Scientist: The target is a bacterial type II toxin-antitoxin system RelE/ParE family toxin: MRIFKTKWFAREASSHGISDDELYQAIQSALQGKVVDLGGGVYKKRLNKNRDRAIILTKSAGYWFYTFLYAKQDMANINHRELMGFRELAKHYANLSEEKTTVLVKSKELVEIYDDSKK

The starting binder is a nanobody, numbered sequentially along its chain: QVQLVESGGGMVQPGGSLRLSCAASGFTFDDYAMSWVRRAPGKGPEWVSTIYQDGSFKSYADSVKGRFTISRDNAKNTLYLQMNSLKPEDTALYYCARGSRPYDLYDLAHWGQGTQVTVSS

Modelled complex:
Amino acid sequence: MRIFKTKWFAREASSHGISDDELYQAIQSALQGKVVDLGGGVYKKRLNKNRDRAIILTKSAGYWFYTFLYAKQDMANINHRELMGFRELAKHYANLSEEKTTVLVKSKELVEIYDDSKK
Amino acid sequence: QVQLVESGGGMVQPGGSLRLSCAASGFTFDDYAMSWVRRAPGKGPEWVSTIYQDGSFKSYADSVKGRFTISRDNAKNTLYLQMNSLKPEDTALYYCARGSRPYDLYDLAHWGQGTQVTVSS
């Protein structure tokens, strides 16, 4: 299982006090069904003692991408056009090769949290 | 203060090419999806293309697919639009635009002054 966060998400998570361990545990919880499925490979997950929401994209059950973080007090939900944009991004990530993914990690546009395939 | 400054417009014959640039300042450029919007004479704004923060995802209006390529250089805070196979219908004032939120495609709150592209013989 491989878990990534975008460069922007990494900075926002840090400013909200959300650790990589919490992000890992949230994926484990999502695998047990404790997640809002927004369709098209897009999920919404509660974080930071229910203060925050993360938009998470999946390539497959084995690949997870944290992309957007917002505070519950700042907005109730993403709007329809944003959701359509996240669905297109999910489709894009689903088609990424391992080579292209490595390029994004080397350029620090993605940050890998866990990679169980490396032990 | 958000500033977006477009350049690279001009007059070109049908079938020609132009490369537009947009210099961004006053915000963390890497944090935002960026868009090109154009306004033809006597018409309202038309969305042209969007590129997401890491440059790996790009989308285009049907009218420009296969001819235009959006790109960004996050180290230089610059957005680009490569326009090939230009048609008279592409004549417009081209704007660089940014949404209010990092992934907002709807609320394009910040625009540049635009750069004129004219396609004629």

Colleague: All structures and binding effects here are predictions, not measurements.

Scientist: The first candidate carries Y103L, in the binder's CDR3 loop. Does that favour or disfavour binding?

Colleague: The starting design has no reliable placement on the target, so Y103's partners are unknown. The replacement is predicted to disfavour binding, and the start remains the baseline. The leucine version cannot be placed either, so contacts offer no explanation.

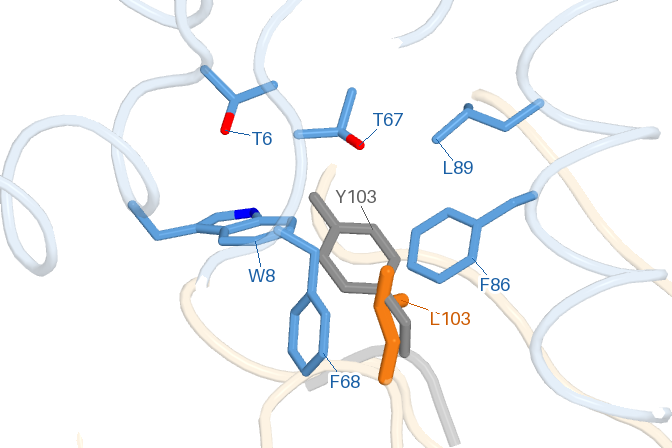
Y103L near target T6, W8, F68 and F86, with the old side chain gray, the new one orange and target residues blue. In every panel, a dashed line is a polar contact in that particular model; the text follows the consensus of the predictions, so the two can differ.

Scientist: With P102I, next door in CDR3, would the binder hold on more firmly?

Colleague: P102 likewise has no contacts to go by. The predicted hold is less firm, so proline stays. The pose remains uncertain. Proline restricts the backbone and may help shape the loop, but that is only an inference.

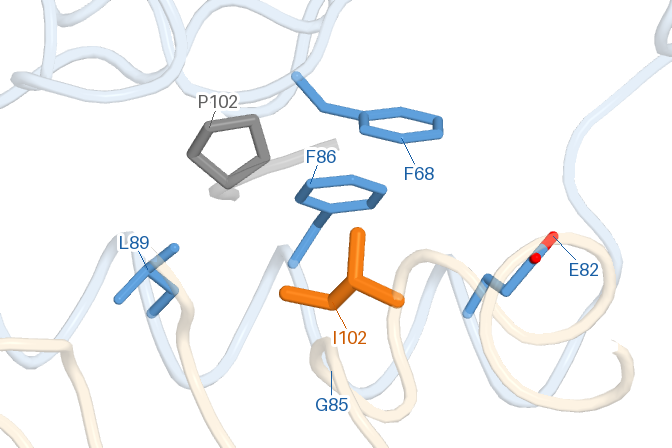
P102I near target F68, E82, F86 and L89, with the old binder laid onto the new pose.

Scientist: How does S56I, in CDR2, alter the way the binder recognises the target?

Colleague: The serine's partners are also unknown. Predicted recognition improves, and this candidate becomes the baseline. The binder now takes a well-defined position, with I56 against target K100 and L104. The branched hydrocarbon may supply a nonpolar foothold on the leucine and the lysine's carbon chain.

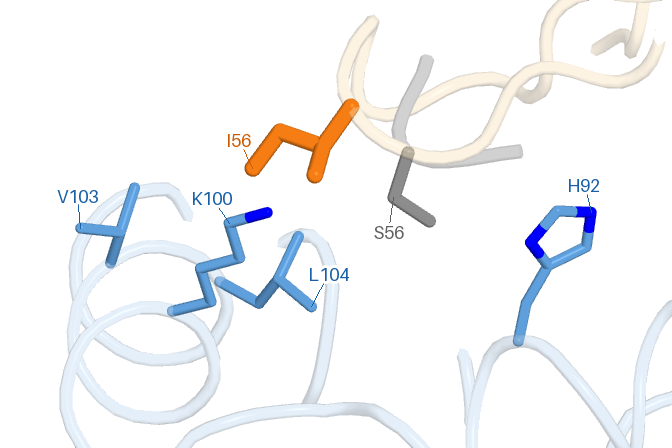
S56I with target H92, K100, V103 and L104.

Scientist: In this baseline, R101 in CDR3 lies against target F68 and M75. Is R101S favourable for binding?

Colleague: It is computed to be unfavourable, so arginine is kept. The binder no longer settles into a clear pose. Arginine has a long stem that can cover nonpolar side chains, and serine is probably too short to do the same.

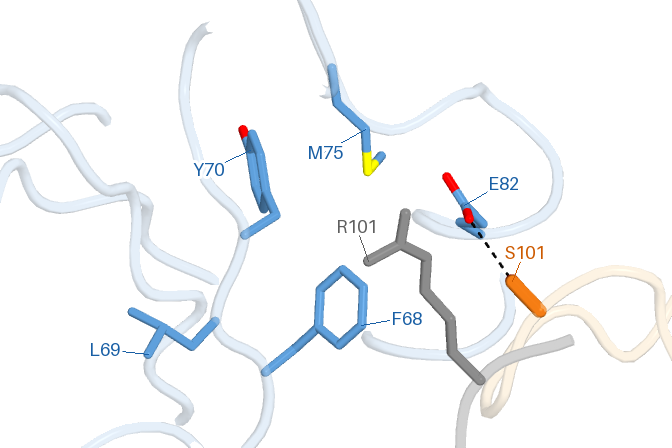
R101S with target F68, L69, Y70, M75 and E82.

Scientist: Y106 in CDR3 rests on target R81. Would Y106K give a firmer grip?

Colleague: No, the predicted grip is far weaker, and the baseline stands. There is no dependable pose to read new contacts from. Plausibly, losing the broad ring removes packing, while a positive charge beside the target's arginine adds repulsion.

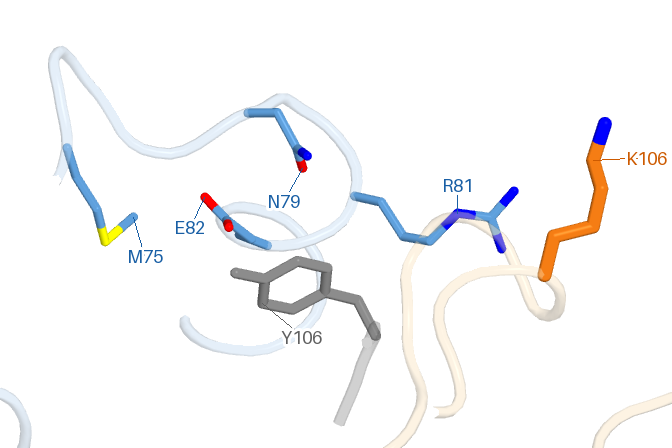
Y106K near target M75, N79, R81 and E82, with the variant laid onto the earlier design's pose.

Scientist: Y52 in CDR2 touches L89 and H92 on a target helix. What does Y52I do to recognition?

Colleague: Modelled recognition improves, so the baseline now carries Y52I alongside S56I. I52 keeps the contact with L89 but gives up H92. Elsewhere, binder I56 reaches target H92, binder L105 meets target L89, and binder Y106 meets target G85. The smaller side chain may let both loops settle more closely against the helix.

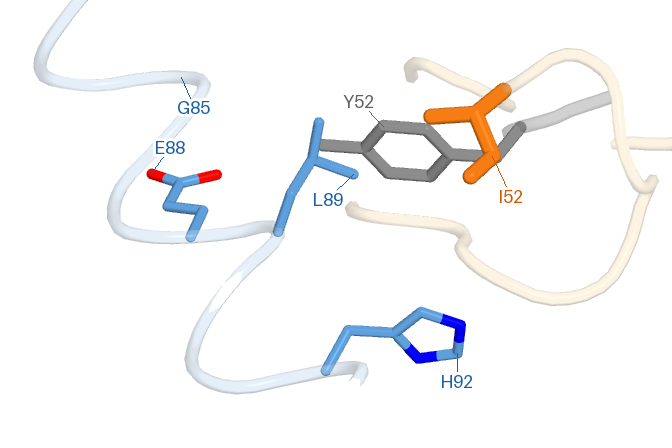
Y52I with target G85, E88, L89 and H92.

Scientist: L105 in CDR3 now sits against target G85 and L89. Does L105K help or hinder binding?

Colleague: It is predicted to hinder binding, and leucine stays. The lysine forms a salt bridge with target E88, and binder P102 gains target F68. However, binder I52, Y103 and D104 lose their packing against target L89, T6 and E82, respectively. An ion pair, which competes with water, apparently cannot repay the lost packing.

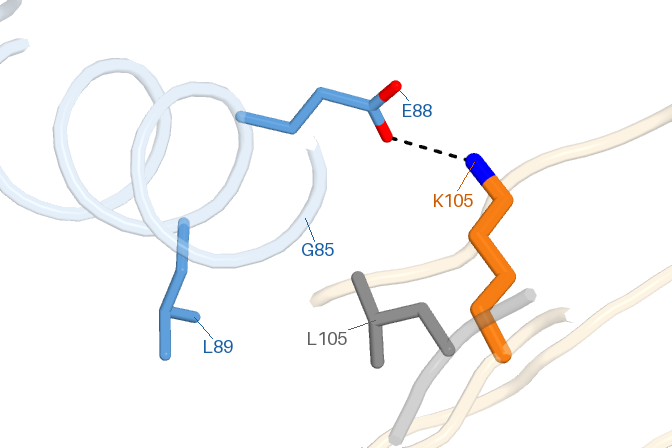
L105K with target G85, E88 and L89.

Scientist: Binder Y106 currently spans target R81, G85 and E88. Would the hold be tighter with Y106G?

Colleague: No, it is expected to be much looser, so tyrosine is retained. Glycine only grazes R81, and binder L105 loses target L89. Removing the ring probably leaves this stretch of helix uncovered, and glycine's flexibility may also unsettle the loop.

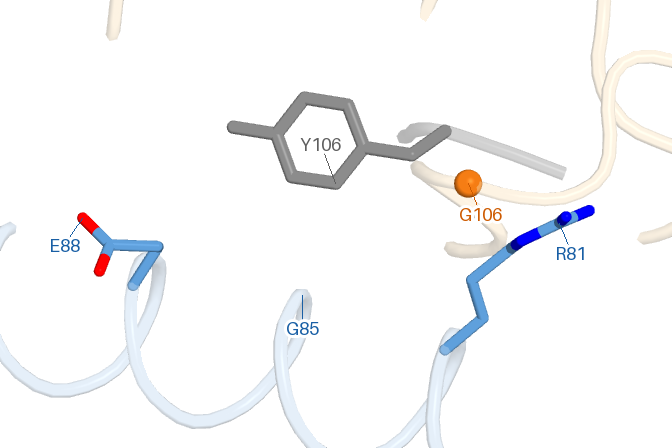
Y106G with target R81, G85 and E88.

Scientist: I56 in CDR2 contacts target H92 and L104. How does recognition respond to I56S, which restores the starting residue?

Colleague: It improves in the prediction, making this the baseline, with I52 retained. S56 still touches L104 and forms a hydrogen bond to H92, although binder D54 now approaches the similarly charged target E109. Isoleucine ranks higher here when position 52 is tyrosine, and serine when it is isoleucine. Perhaps I52 seats the loop where a small hydroxyl can reach the histidine.

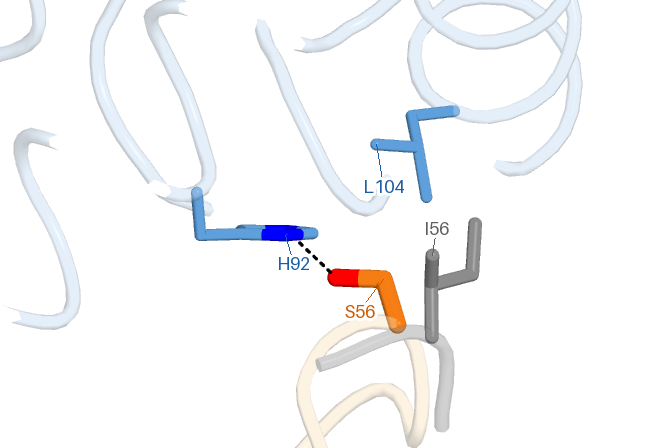
I56S with target H92 and L104.

Scientist: Back in CDR3, L105 still covers target G85 and L89. Does L105Y favour binding?

Colleague: It strongly disfavours predicted binding, and the baseline is unchanged. Tyrosine keeps G85 but misses L89. Binder Y103 shifts onto target F68, losing W8 and T6, including its hydrogen bond to T6. Binder S56 gains a backbone hydrogen bond with target H92, and binder F57 touches target E88. The bulky ring seems to displace CDR3 at a cost those gains cannot cover.

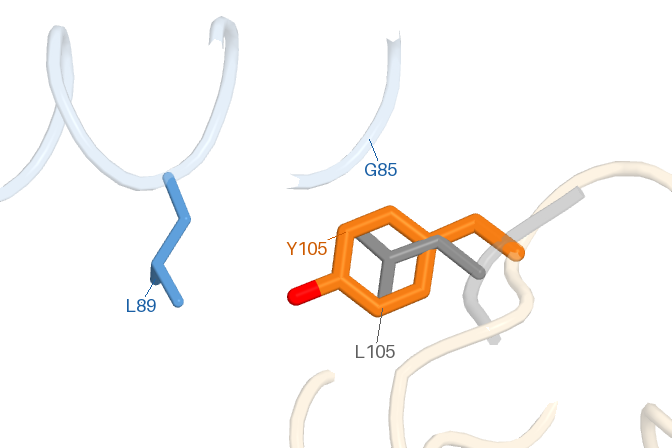
L105Y with target G85 and L89.

Scientist: D104 in CDR3 lies against target E82, putting two negative charges close together. Would D104N make the binder hold more firmly?

Colleague: No, the computed hold is about as firm as before, so aspartate stays. Asparagine keeps the packing and replaces the charge conflict with a hydrogen bond to E82. That looks like better chemistry, and the contacts do not explain why it brings no clear gain.

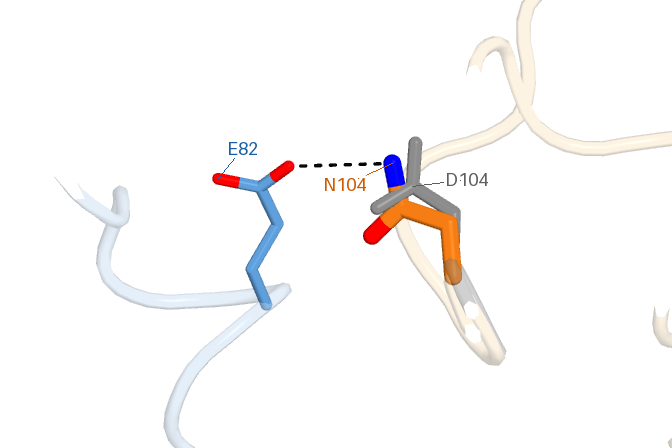
D104N with target E82.

Scientist: In the present baseline, binder Y106 lies over target G85 and E88 and hydrogen bonds to E88. How does Y106G affect recognition in this setting?

Colleague: Predicted recognition worsens sharply, and Y106 is kept. Glycine makes only glancing contact with target R81. Binder D104 loses its packing against target E82, while binder D107 moves away from that charge and loses its hydrogen bond to target N79. Binder S56 gains a backbone hydrogen bond with target H92 and binder Y103 reaches target L89, but these apparently cannot substitute for the ring.

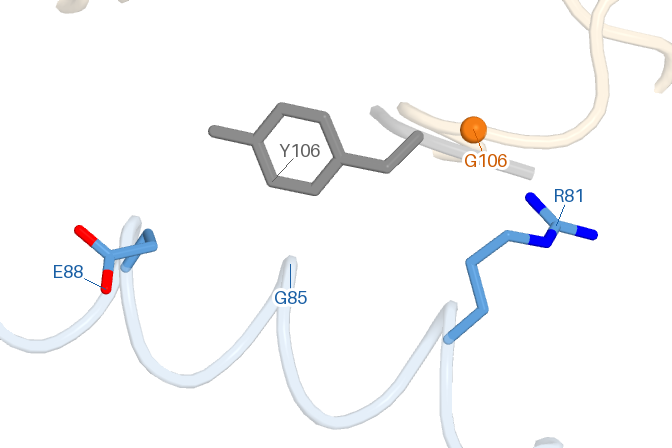
Y106G beside target R81, G85 and E88.

Scientist: L105F puts phenylalanine where the binder's leucine meets target G85 and L89. Does that work for or against binding?

Colleague: Against it, in the prediction, so leucine remains. Phenylalanine touches G85 but not L89. Binder Y103 loses its packing against target T6 and W8, and binder Y106 leaves G85, though binder F57 gains target E88. Since both aromatic replacements disturb Y103, shape probably matters here as well as nonpolar character.

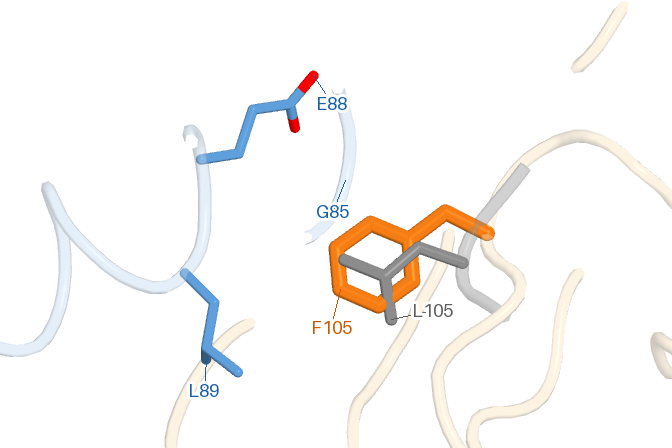
L105F with target G85, E88 and L89.

Scientist: P102 in CDR3 leans on target W8. Would the binder cling more tightly with P102E?

Colleague: No, it is predicted to hold far less tightly, and proline stays. The candidate cannot be placed reliably. Glutamate is a poor match for a tryptophan's nonpolar face, but isoleucine also falls short in the starting design, which suggests that proline's compact ring or backbone restraint matters.

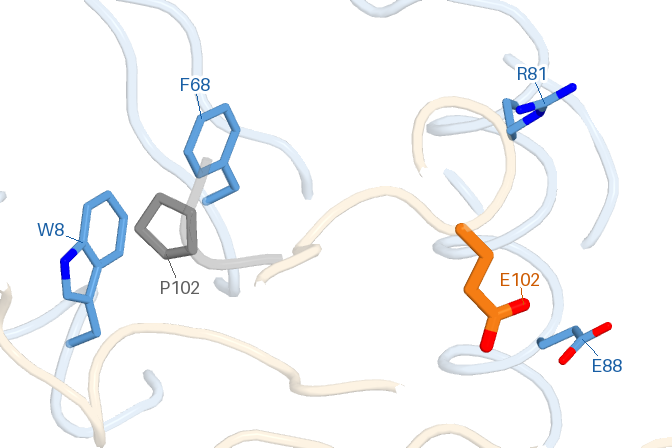
P102E near target W8, F68, R81 and E88, with the variant laid onto the earlier design's pose.

Scientist: Binder R101 lies along target F68 and M75 and now forms a salt bridge with E82. How does R101H change recognition?

Colleague: Modelled recognition is essentially unchanged, so the baseline keeps arginine. Histidine touches target F68 and F86 and hydrogen bonds to E82, while binder D107 is no longer close to that negative charge. Given the result with serine, this position seems to need packing surface and perhaps a polar partner for E82, rather than arginine specifically.

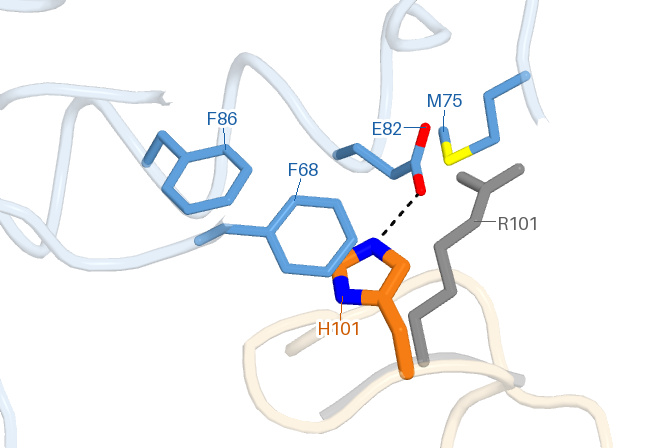
R101H with target F68, M75, E82 and F86.

Scientist: I52 in CDR2 touches target L89. Does I52L favour or disfavour binding?

Colleague: It is predicted to do neither, and isoleucine stays. Leucine keeps the L89 contact, while binder Y103 gains L89 and binder D104 loses its packing against target E82. Both aliphatic side chains seem to fit, so size and nonpolar character probably matter more than where the chain branches.

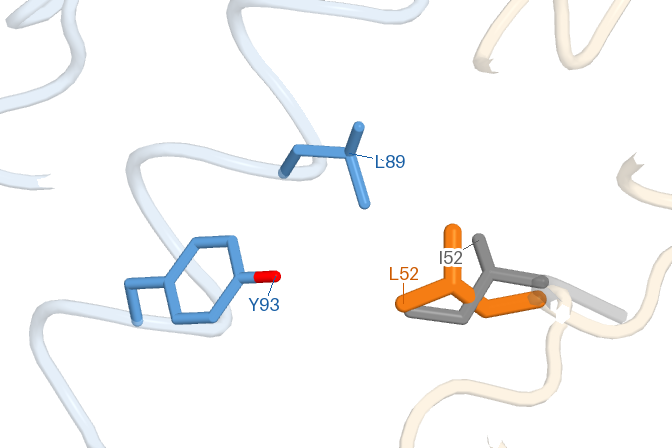
I52L with target L89 and Y93.

Scientist: Which design ranks best overall?

Colleague: The baseline with I52 and S56: QVQLVESGGGMVQPGGSLRLSCAASGFTFDDYAMSWVRRAPGKGPEWVSTIIQDGSFKSYADSVKGRFTISRDNAKNTLYLQMNSLKPEDTALYYCARGSRPYDLYDLAHWGQGTQVTVSS

Because position 56 returns to serine, Y52I is its only difference from the start. It ranks far higher for predicted binding and has a confidently modelled interface.

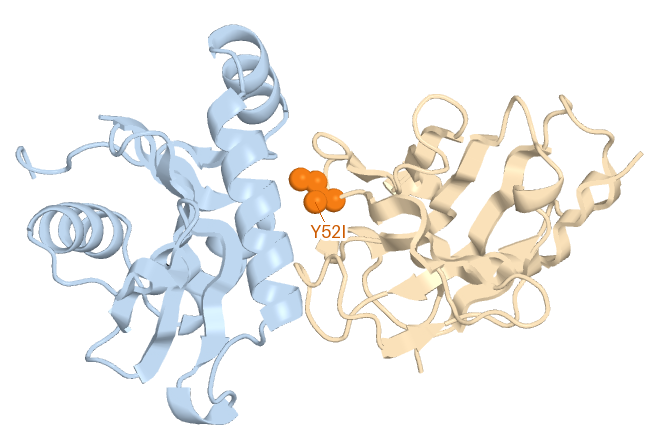
The whole final complex, with the target pale blue, the binder pale orange and the side chain changed by Y52I as orange spheres.

Scientist: What does this target want from a binder?

Colleague: The predictions favour close packing along the target helix around G85, E88, L89 and H92. On the binder, that means a medium-sized aliphatic side chain at 52, leucine at 105 and tyrosine at 106. With I52 present, serine is preferred to isoleucine at 56, where it hydrogen bonds to target H92.

They also favour proline at binder position 102 against target W8, and tyrosine at 103 against target T6, W8, T67 and F86. Binder position 101 suits arginine or histidine, reaching target F68 and E82, while 104 accepts aspartate or asparagine. Binder D31 pairs with target R11, binder F57 lies on target L89 and H92, and binder D107 hydrogen bonds to target N79, though no candidate tests their importance.

The predictions argue against lysine or aromatic rings at 105, lysine or glycine at 106, serine at 101, leucine at 103, and isoleucine or glutamate at 102. A new salt bridge or hydrogen bond is unlikely to help if it costs the surrounding packing.